# Edits to an antibody Fv against a Suillineae DRBM domain-containing protein

The target is a DRBM domain-containing protein from Suillineae: MPPSEHYRMGLNNLLQRRYGAGAANHLRWESFRTGTDHFPTWTFIAYVDGFEYGRGCGRDQGTAKEVAAEGTLSQLRRQWGHLF

The starting Fv, with heavy (H:) and light (L:) chains each numbered sequentially, is: VH: DVQLQESGPSLVKPSQTLSLTCSVTGDSVRFHSFSWIRKFPGNRLEYMGYVRPSGKTYYNPSLKSRISITRDTSKNQYYLDLNSVTTEDTATYYCANRDLRYWGQGTLVTVSA VL: DIVLTQSPATLSVTPGNSVSLSCRASQSIDTLLHWYQQKSHESPRLLIKAASTLMSGIPSRFSGSGSGTDFTLSINSVETEDFGMYFCQQSYSYHYTFGGGTKLEIK

Backbone model:
Amino acid sequence: MPPSEHYRMGLNNLLQRRYGAGAANHLRWESFRTGTDHFPTWTFIAYVDGFEYGRGCGRDQGTAKEVAAEGTLSQLRRQWGHLF
Amino acid sequence: DVQLQESGPSLVKPSQTLSLTCSVTGDSVRFHSFSWIRKFPGNRLEYMGYVRPSGKTYYNPSLKSRISITRDTSKNQYYLDLNSVTTEDTATYYCANRDLRYWGQGTLVTVSA
Amino acid sequence: DIVLTQSPATLSVTPGNSVSLSCRASQSIDTLLHWYQQKSHESPRLLIKAASTLMSGIPSRFSGSGSGTDFTLSINSVETEDFGMYFCQQSYSYHYTFGGGTKLEIK
């Protein structure tokens, strides 16, 4: 069973491991909606240290944010793999 | 593949509005955030603000009463308006993406009587 | 505002020698400090993000270090193409600020 529903948790855990108590200062979210009220598309964007690391979309905010978190976590693991 | 190009007048008179256009290719103004930065004579850089895909903006507090950043998603352009300029606003103006990885070439705007 | 103070203002170096450029923040900014190079009549180029992460395409002779308030950009064995201006920038707040720059010039 994939842990895909908890990518935000995994992202927060990785940032805590990397940055400790100041981890919250290193992650910022932005979001926006396109489409219609009946058929919305939500997009979430994760900024790590001021840089876009991932984005995701979905019909609801939770789904979009999880996709963004998955991509962000993947990029950070690639970038920081040498540190662990 | 992301390219940004500033355009607008090179000379503006004091008390007027400085208006610049940034044309973007390779990324969409509808789905990405974009910034304005300026460099004064003497090499001091100042971050001016950005516009989000939602249309919401962030402005440097020192400019908040004078600055407007807008966009036209159909033209894939975004704009800087700076009101009530003085000679202290003479600078090279750059457009850039939000995280300042991609920059335009810059355009010098001189504010002079 | 978070003030970034770069020193020295000008650094003269013979190609082949190594140098270090300093950026000091007026408050702790963790590792949220980025380094740019700007040559005459060019746009700034991002060299290093988050204090120490070298950007793709930047020569390995560039490195960055530091956290909190004190940050260093190091260039090992300076080449003639490295001369120009170097700026630090912080993203700790949404109000990004830049250092005053260090000019790297041939000795």
């Amino acid at each position: 069973m994939p842990p895909s529903e908890h990518y935000r948790m995994g992202l927060n855990n990785l940032l805590q491991r990397r940055y400790g108590a100041g981890a919250a200062n290193h992650l910022r979210w932005e979001s926006f909606r396109t489409g219609t009220d009946h058929f919305p598309t939500w997009t979430f964007i994760a900024y790590v240290d001021g840089f876009e690391y991932g984005r995701g979309c979905g019909r609801d905010q939770g789904t979009a944010k999880e996709v963004a978190a998955e991509g962000t976590l993947s990029q950070l693991r690639r970038q920081w793999g040498h540190l662990f | 593949d992301v390219q940004l190009q500033e355009s607008g007048p090179s000379l503006v008179k004091p008390s007027q509005t400085l208006s610049l256009t940034c044309s973007v290719t390779g990324d969409s103004v509808r789905f990405h955030s974009f910034s304005w930065i300026r460099k004064f004579p003497g090499n001091r850089l100042e971050y001016m603000g950005y516009v989000r895909p939602s249309g919401k903006t962030y402005y440097n507090p020192s400019l908040k009463s004078r600055i407007s950043i807008t966009r036209d998603t159909s033209k894939n352009q975004y704009y800087l308006d700076l009101n009530s300029v003085t000679t202290e606003d003479t600078a090279t103006y750059y457009c850039a993406n939000r995280d300042l990885r991609y920059w335009g070439q810059g355009t010098l705007v001189t504010v002079s009587a | 505002d978070i003030v970034l103070t770069q020193s020295p203002a000008t650094l003269s170096v013979t190609p082949g020698n190594s140098v270090s450029l300093s950026c000091r923040a007026s408050q702790s900014i963790d590792t949220l400090l980025h380094w740019y190079q700007q040559k005459s009549h060019e746009s700034p180029r991002l060299l290093i993000k988050a204090a120490s992460t070298l950007m793709s395409g930047i020569p390995s002779r560039f490195s960055g270090s530091g956290s909190g308030t004190d940050f260093t950009l190091s260039i090992n064995s300076v080449e003639t193409e490295d001369f120009g201006m170097y700026f630090c920038q912080q993203s700790y707040s949404y109000h990004y600020t830049f250092g005053g720059g260090t000019k790297l010039e041939i000795k």

All structures and changes in binding described here are computational predictions rather than measurements.

Mutant 1. With H:R98D in CDR-H3, predicted affinity falls sharply. H:Arg98 forms a salt bridge with target Glu30 and lies against target Tyr47, whereas the mutant cannot be placed reliably. Aspartate probably fails on two counts, being too short to cover the ring and bringing a negative charge toward the glutamate.

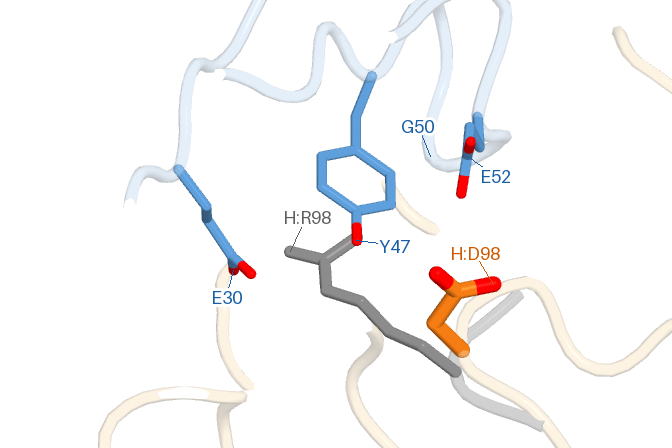
H:R98D overlaid on the earlier pose near target Glu30 and Tyr47, with the old side chain gray, the new one orange and target residues blue. Dashes in these pictures mark polar contacts in a single prediction; the text counts only contacts that most of the models share.

Mutant 2. L:L32R in CDR-L1 lowers predicted affinity greatly. L:Leu32 rests against target His26 and Asp49, and no dependable binding mode emerges with arginine. Although arginine could in principle pair with Asp49, its long, charged side chain seems to fit this packing site poorly.

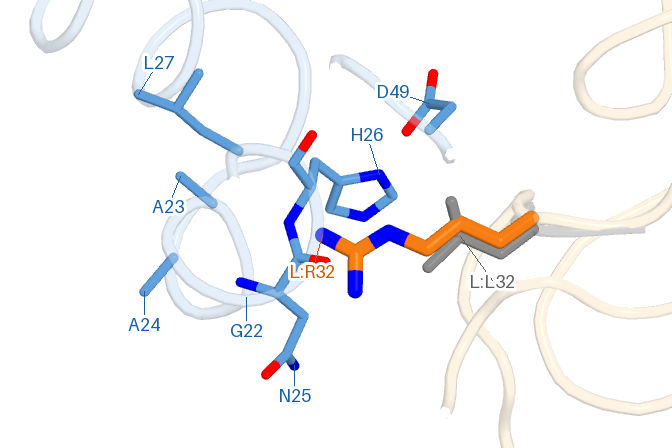
L:L32R overlaid on the earlier pose, with target residues including Asn25, His26 and Asp49.

Mutant 3. H:D99W in CDR-H3 produces a large fall in predicted affinity. H:Asp99 contacts target Phe51 and hydrogen-bonds to the backbone of target Glu52. The mutant's placement is uncertain, but tryptophan cannot accept a hydrogen bond as a carboxylate does, and it is probably too bulky so close to the target's strand.

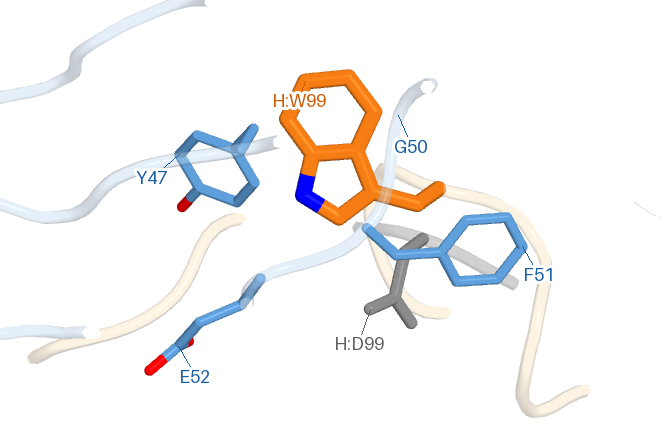
H:D99W with target Tyr47, Gly50, Phe51 and Glu52.

Mutant 4. After H:F31E in CDR-H1, predicted affinity falls steeply. H:Phe31 sits against target Phe32, and its backbone hydrogen-bonds to target Arg55. The glutamate mutant has no well-defined pose. A backbone bond needs no particular side chain, so exchanging a nonpolar aromatic contact for a charge is the likelier cause.

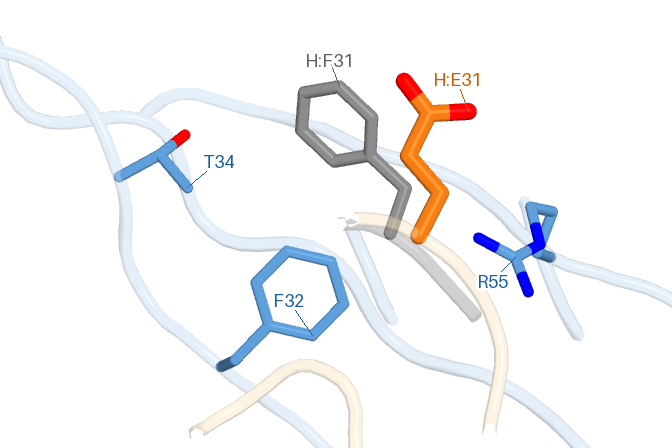
H:F31E with target Phe32, Thr34 and Arg55.

Mutant 5. H:S33K, also in CDR-H1, makes predicted affinity fall far below that of the starting design. H:Ser33 only grazes target Glu30 and Tyr47, and the lysine mutant does not dock convincingly. Lysine complements Glu30 in charge, but H:Arg52 and H:Arg98 already engage that residue, so another long cation may crowd and repel them.

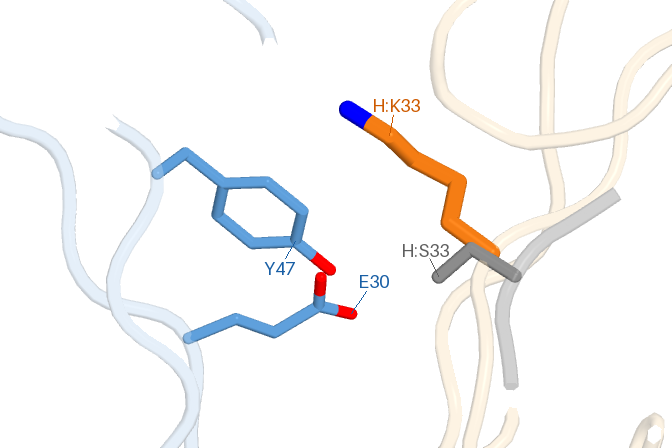
H:S33K with target Glu30 and Tyr47.

Mutant 6. L:L32M in CDR-L1 and L:Y92W in CDR-L3 are made together, and predicted affinity rises. Like the leucine, L:Met32 lies against target His26 and Asp49. Like the tyrosine, L:Trp92 covers target Asn25 and makes a backbone hydrogen bond to target Arg28. The partners are unchanged, so a closer fit of the flexible methionine or the larger ring is only an inference, and this mutant cannot separate the two. Both edits are kept, giving the current lead.

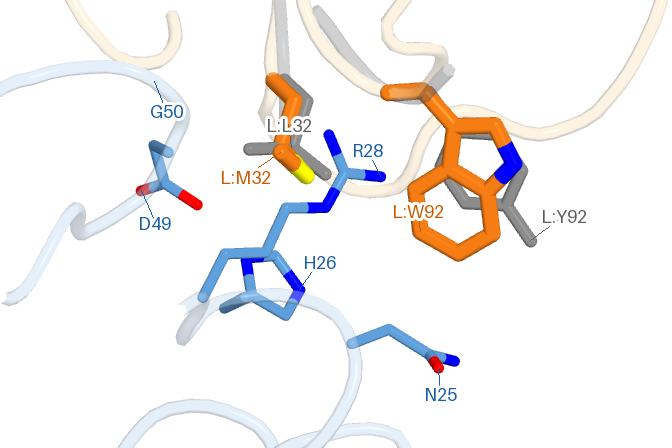
L:L32M and L:Y92W with target Asn25, His26, Arg28, Asp49 and Gly50.

Mutant 7. When H:H32E in CDR-H1 is combined with L:S91L in CDR-L3, predicted affinity falls sharply. In the current lead, H:His32 hydrogen-bonds to target Arg55, while L:Ser91 bonds to the backbone of target Asp49 and, through its own backbone, to target Arg28. The mutant yields no trustworthy complex. Glutamate could plausibly suit Arg55, whereas leucine removes a hydroxyl and adds bulk, but either edit may be responsible.

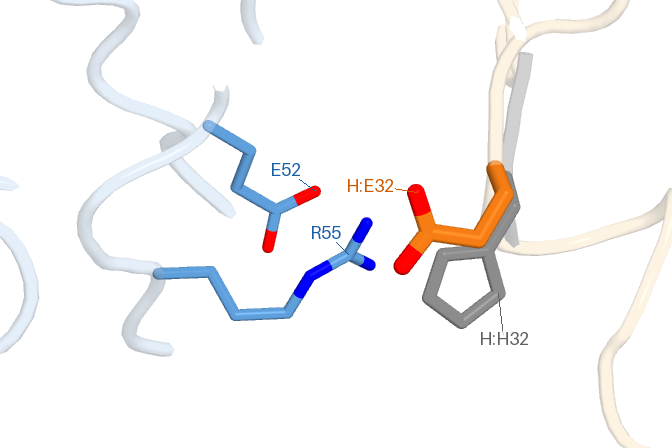
H:H32E overlaid on the earlier pose, with target Glu52 and Arg55.

Mutant 8. L:Y96M in CDR-L3 brings a steep fall in predicted affinity. L:Tyr96 merely brushes target Gly50, and the mutant's pose is unresolved, so direct contacts do not explain the loss. This position commonly lies where the heavy and light domains meet, and the ring may support the neighbouring loops.

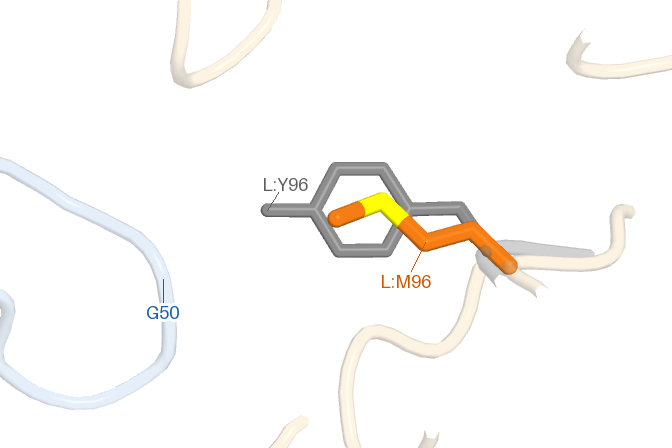
L:Y96M overlaid on the earlier pose, with target Gly50.

Mutant 9. With L:S91H alone, predicted affinity falls greatly. The serine's hydrogen bonds to target Arg28 and the Asp49 backbone give way to an uncertain pose. Histidine can form hydrogen bonds too, which points to size as the problem. A tight site would also account for mutant 7, leaving the effect of H:H32E unknown.

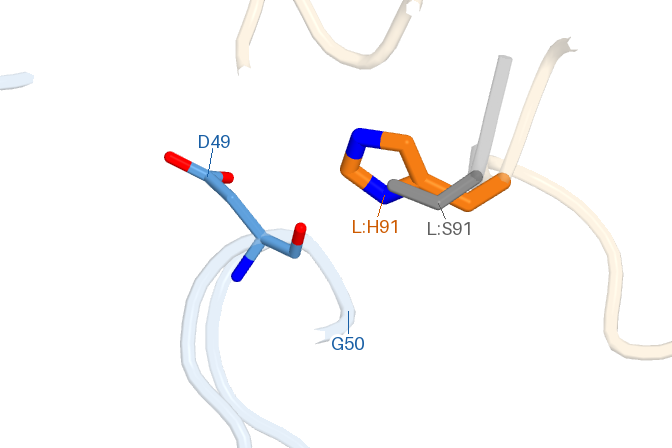
L:S91H with target Asp49 and Gly50.

Mutant 10. L:T53I in CDR-L2 raises predicted affinity. L:Thr53 hardly reaches target Gln79, a helix residue, whereas L:Ile53 settles against it. Isoleucine keeps threonine's branched shape and adds nonpolar surface, which probably suits the methylene groups of the glutamine. The edit joins the current lead.

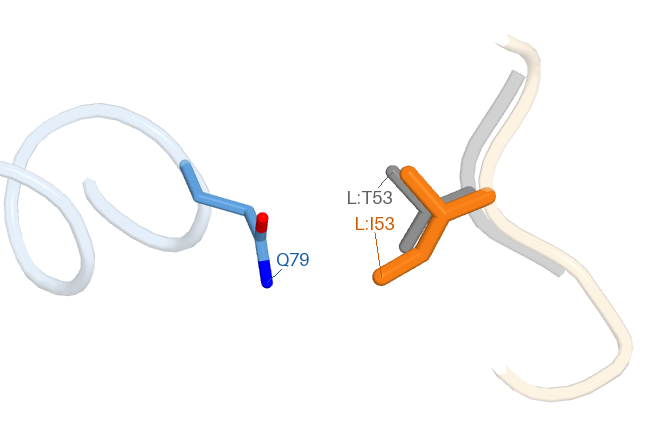
L:T53I with target Gln79.

Mutant 11. L:W92Y restores the original tyrosine in CDR-L3, and predicted affinity holds about steady. The backbone hydrogen bond to target Arg28 persists, while the packing against target Asn25 is lost at little apparent cost. This suggests that L:L32M supplies most of the gain in mutant 6, although the background now includes L:Ile53. The current lead retains L:Trp92.

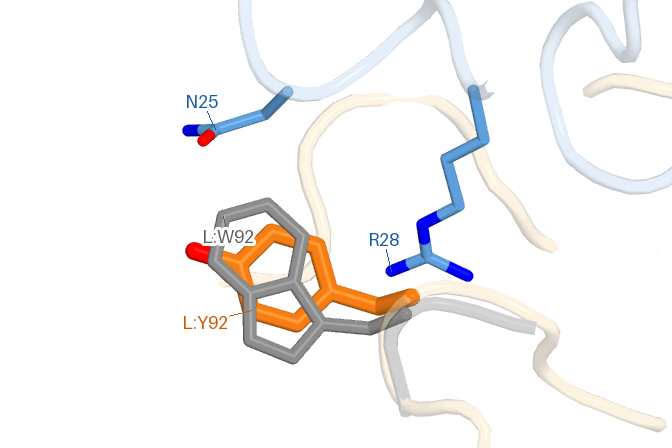
L:W92Y with target Asn25 and Arg28.

Mutant 12. After L:D30S in CDR-L1, predicted affinity rises. L:Ser30 preserves the aspartate's hydrogen bond to target His26, and L:Trp92 gains a backbone hydrogen bond to target Asn25. A smaller, neutral side chain may let the light-chain loops sit closer to this helix, with no charge to strip of water. The edit is carried into the current lead.

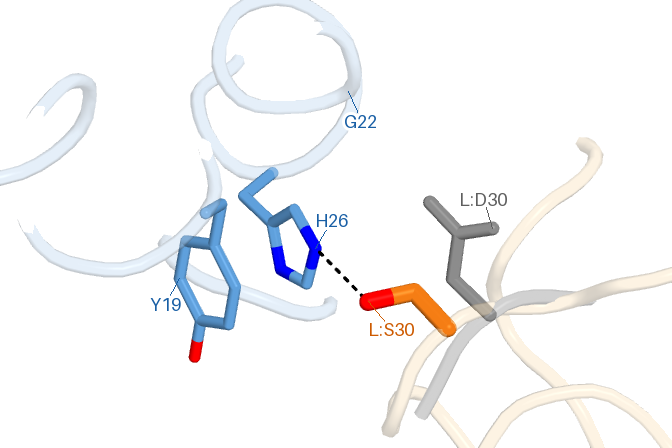
L:D30S with target Tyr19, Gly22 and His26.

Mutant 13. H:Y50G in CDR-H2 causes a large fall in predicted affinity. H:Tyr50 hydrogen-bonds to target Glu30, but glycine makes no lasting contact. H:Ser33 picks up a bond to Glu30, yet hydrogen bonds vanish elsewhere: from H:Asp99 to the target Glu52 backbone, from L:His34 to the target Asp49 backbone, and from the L:Trp92 backbone to target Asn25. The tyrosine therefore appears to help seat both chains.

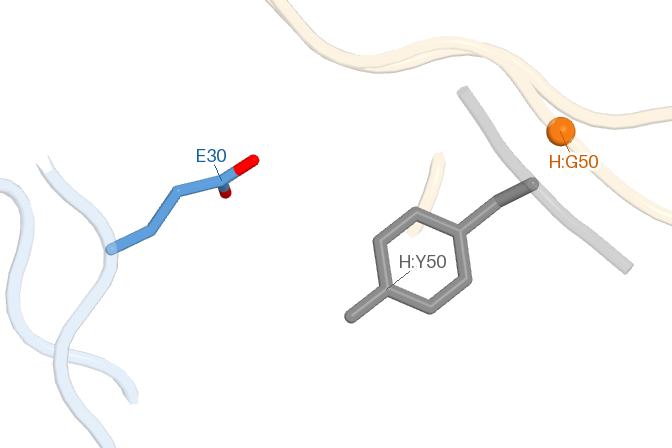
H:Y50G with target Glu30.

Mutant 14. H:R30N in CDR-H1 leaves predicted affinity essentially unchanged. H:Arg30 skims target Phe32 and Thr34, and asparagine skims only Phe32. Elsewhere, H:Arg101 comes to rest on target Phe51, without a net benefit. The edited position seems peripheral, and the edit is not kept.

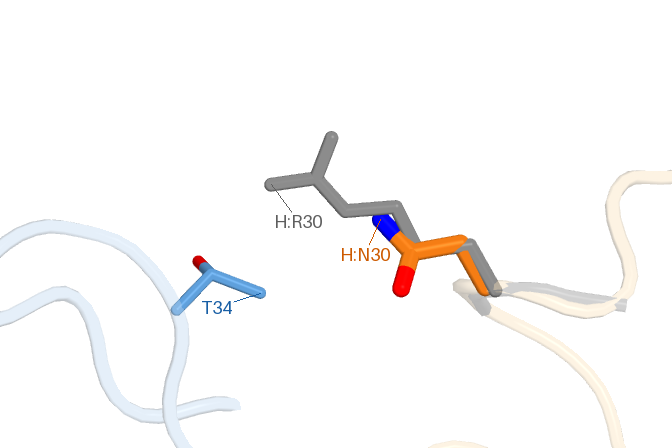
H:R30N with target Thr34.

Mutant 15. With H:F34W in CDR-H1, predicted affinity stays level. Neither ring makes a persistent contact with the target. The side chain probably faces into the antibody domain, where a larger aromatic is tolerated, and the current lead keeps H:Phe34.

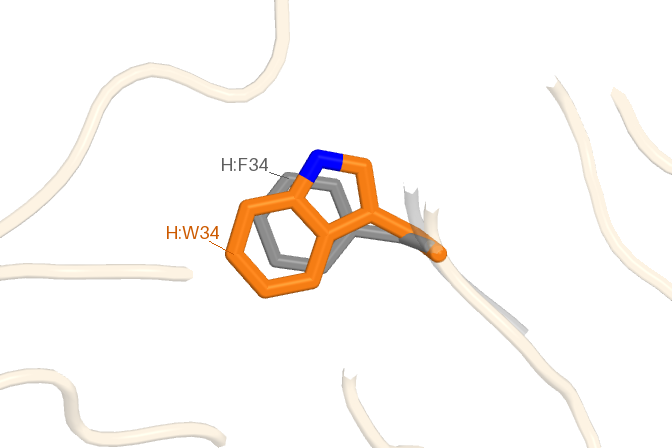
H:F34W, with no target residue near enough to be drawn.

Mutant 16. H:V29I in CDR-H1 is paired with H:Y58T in CDR-H2, and predicted affinity falls steeply. Neither original residue touches the target consistently, nor does H:Ile29. The mutant adopts a different pose, in which H:Thr58 lightly meets target Arg55. Lost contacts at these positions cannot explain the fall; either edit may instead reshape the heavy-chain loops.

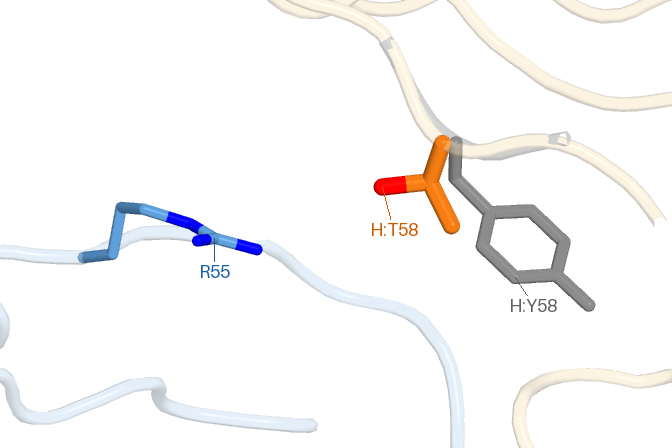
H:Y58T with target Arg55, the earlier binder overlaid on the new pose.

The best design overall is mutant 12, which carries L:D30S, L:L32M, L:T53I and L:Y92W. Its interface is modelled with confidence, and its predicted affinity is far above that of the starting design.

Its sequence is: VH: DVQLQESGPSLVKPSQTLSLTCSVTGDSVRFHSFSWIRKFPGNRLEYMGYVRPSGKTYYNPSLKSRISITRDTSKNQYYLDLNSVTTEDTATYYCANRDLRYWGQGTLVTVSA VL: DIVLTQSPATLSVTPGNSVSLSCRASQSISTMLHWYQQKSHESPRLLIKAASILMSGIPSRFSGSGSGTDFTLSINSVETEDFGMYFCQQSWSYHYTFGGGTKLEIK

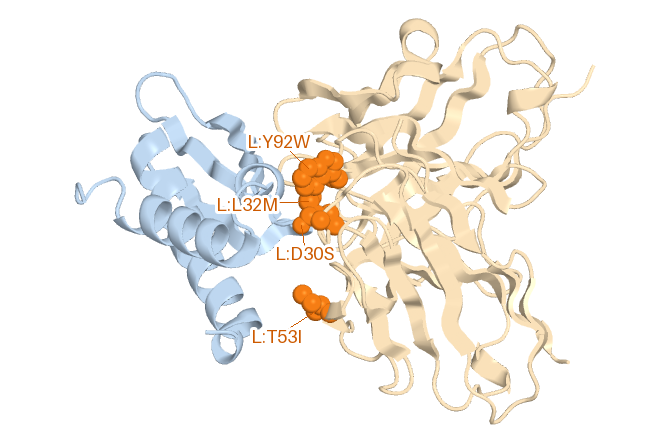
The final complex, with the target pale blue, the binder pale orange and side chains that differ from the start as orange spheres.

On the heavy chain, the predictions favor preserving the contacts with the target's strands. Target Glu30 is held by the cations H:Arg52 and H:Arg98 and by the hydroxyl of H:Tyr50. Target Phe32 suits the nonpolar rings of H:Phe31 and H:Pro53, and target Arg55 bonds to H:His32. A compact polar residue, H:Asp99, meets the target Glu52 backbone and surrounds target Phe51 together with L:His34, L:Leu46 and L:Lys49. Several of these binder residues are never edited alone, so their roles rest on modelled contacts.

On the light chain, the predictions favor modest refinements against the target's helices: small, neutral L:Ser30 and flexible, nonpolar L:Met32 at target His26, and branched, nonpolar L:Ile53 at target Gln79. Either L:Trp92 or L:Tyr92 serves near target Asn25, while L:Ser91 is best left small and polar beside the target Asp49 backbone.

The predictions disfavor reversing the charge facing target Glu30, putting charges in nonpolar packing positions, and placing bulky residues at H:Ser33, H:Asp99 or L:Ser91. They also argue against removing the rings of H:Tyr50 and L:Tyr96, the latter showing that a residue can matter with very little direct contact.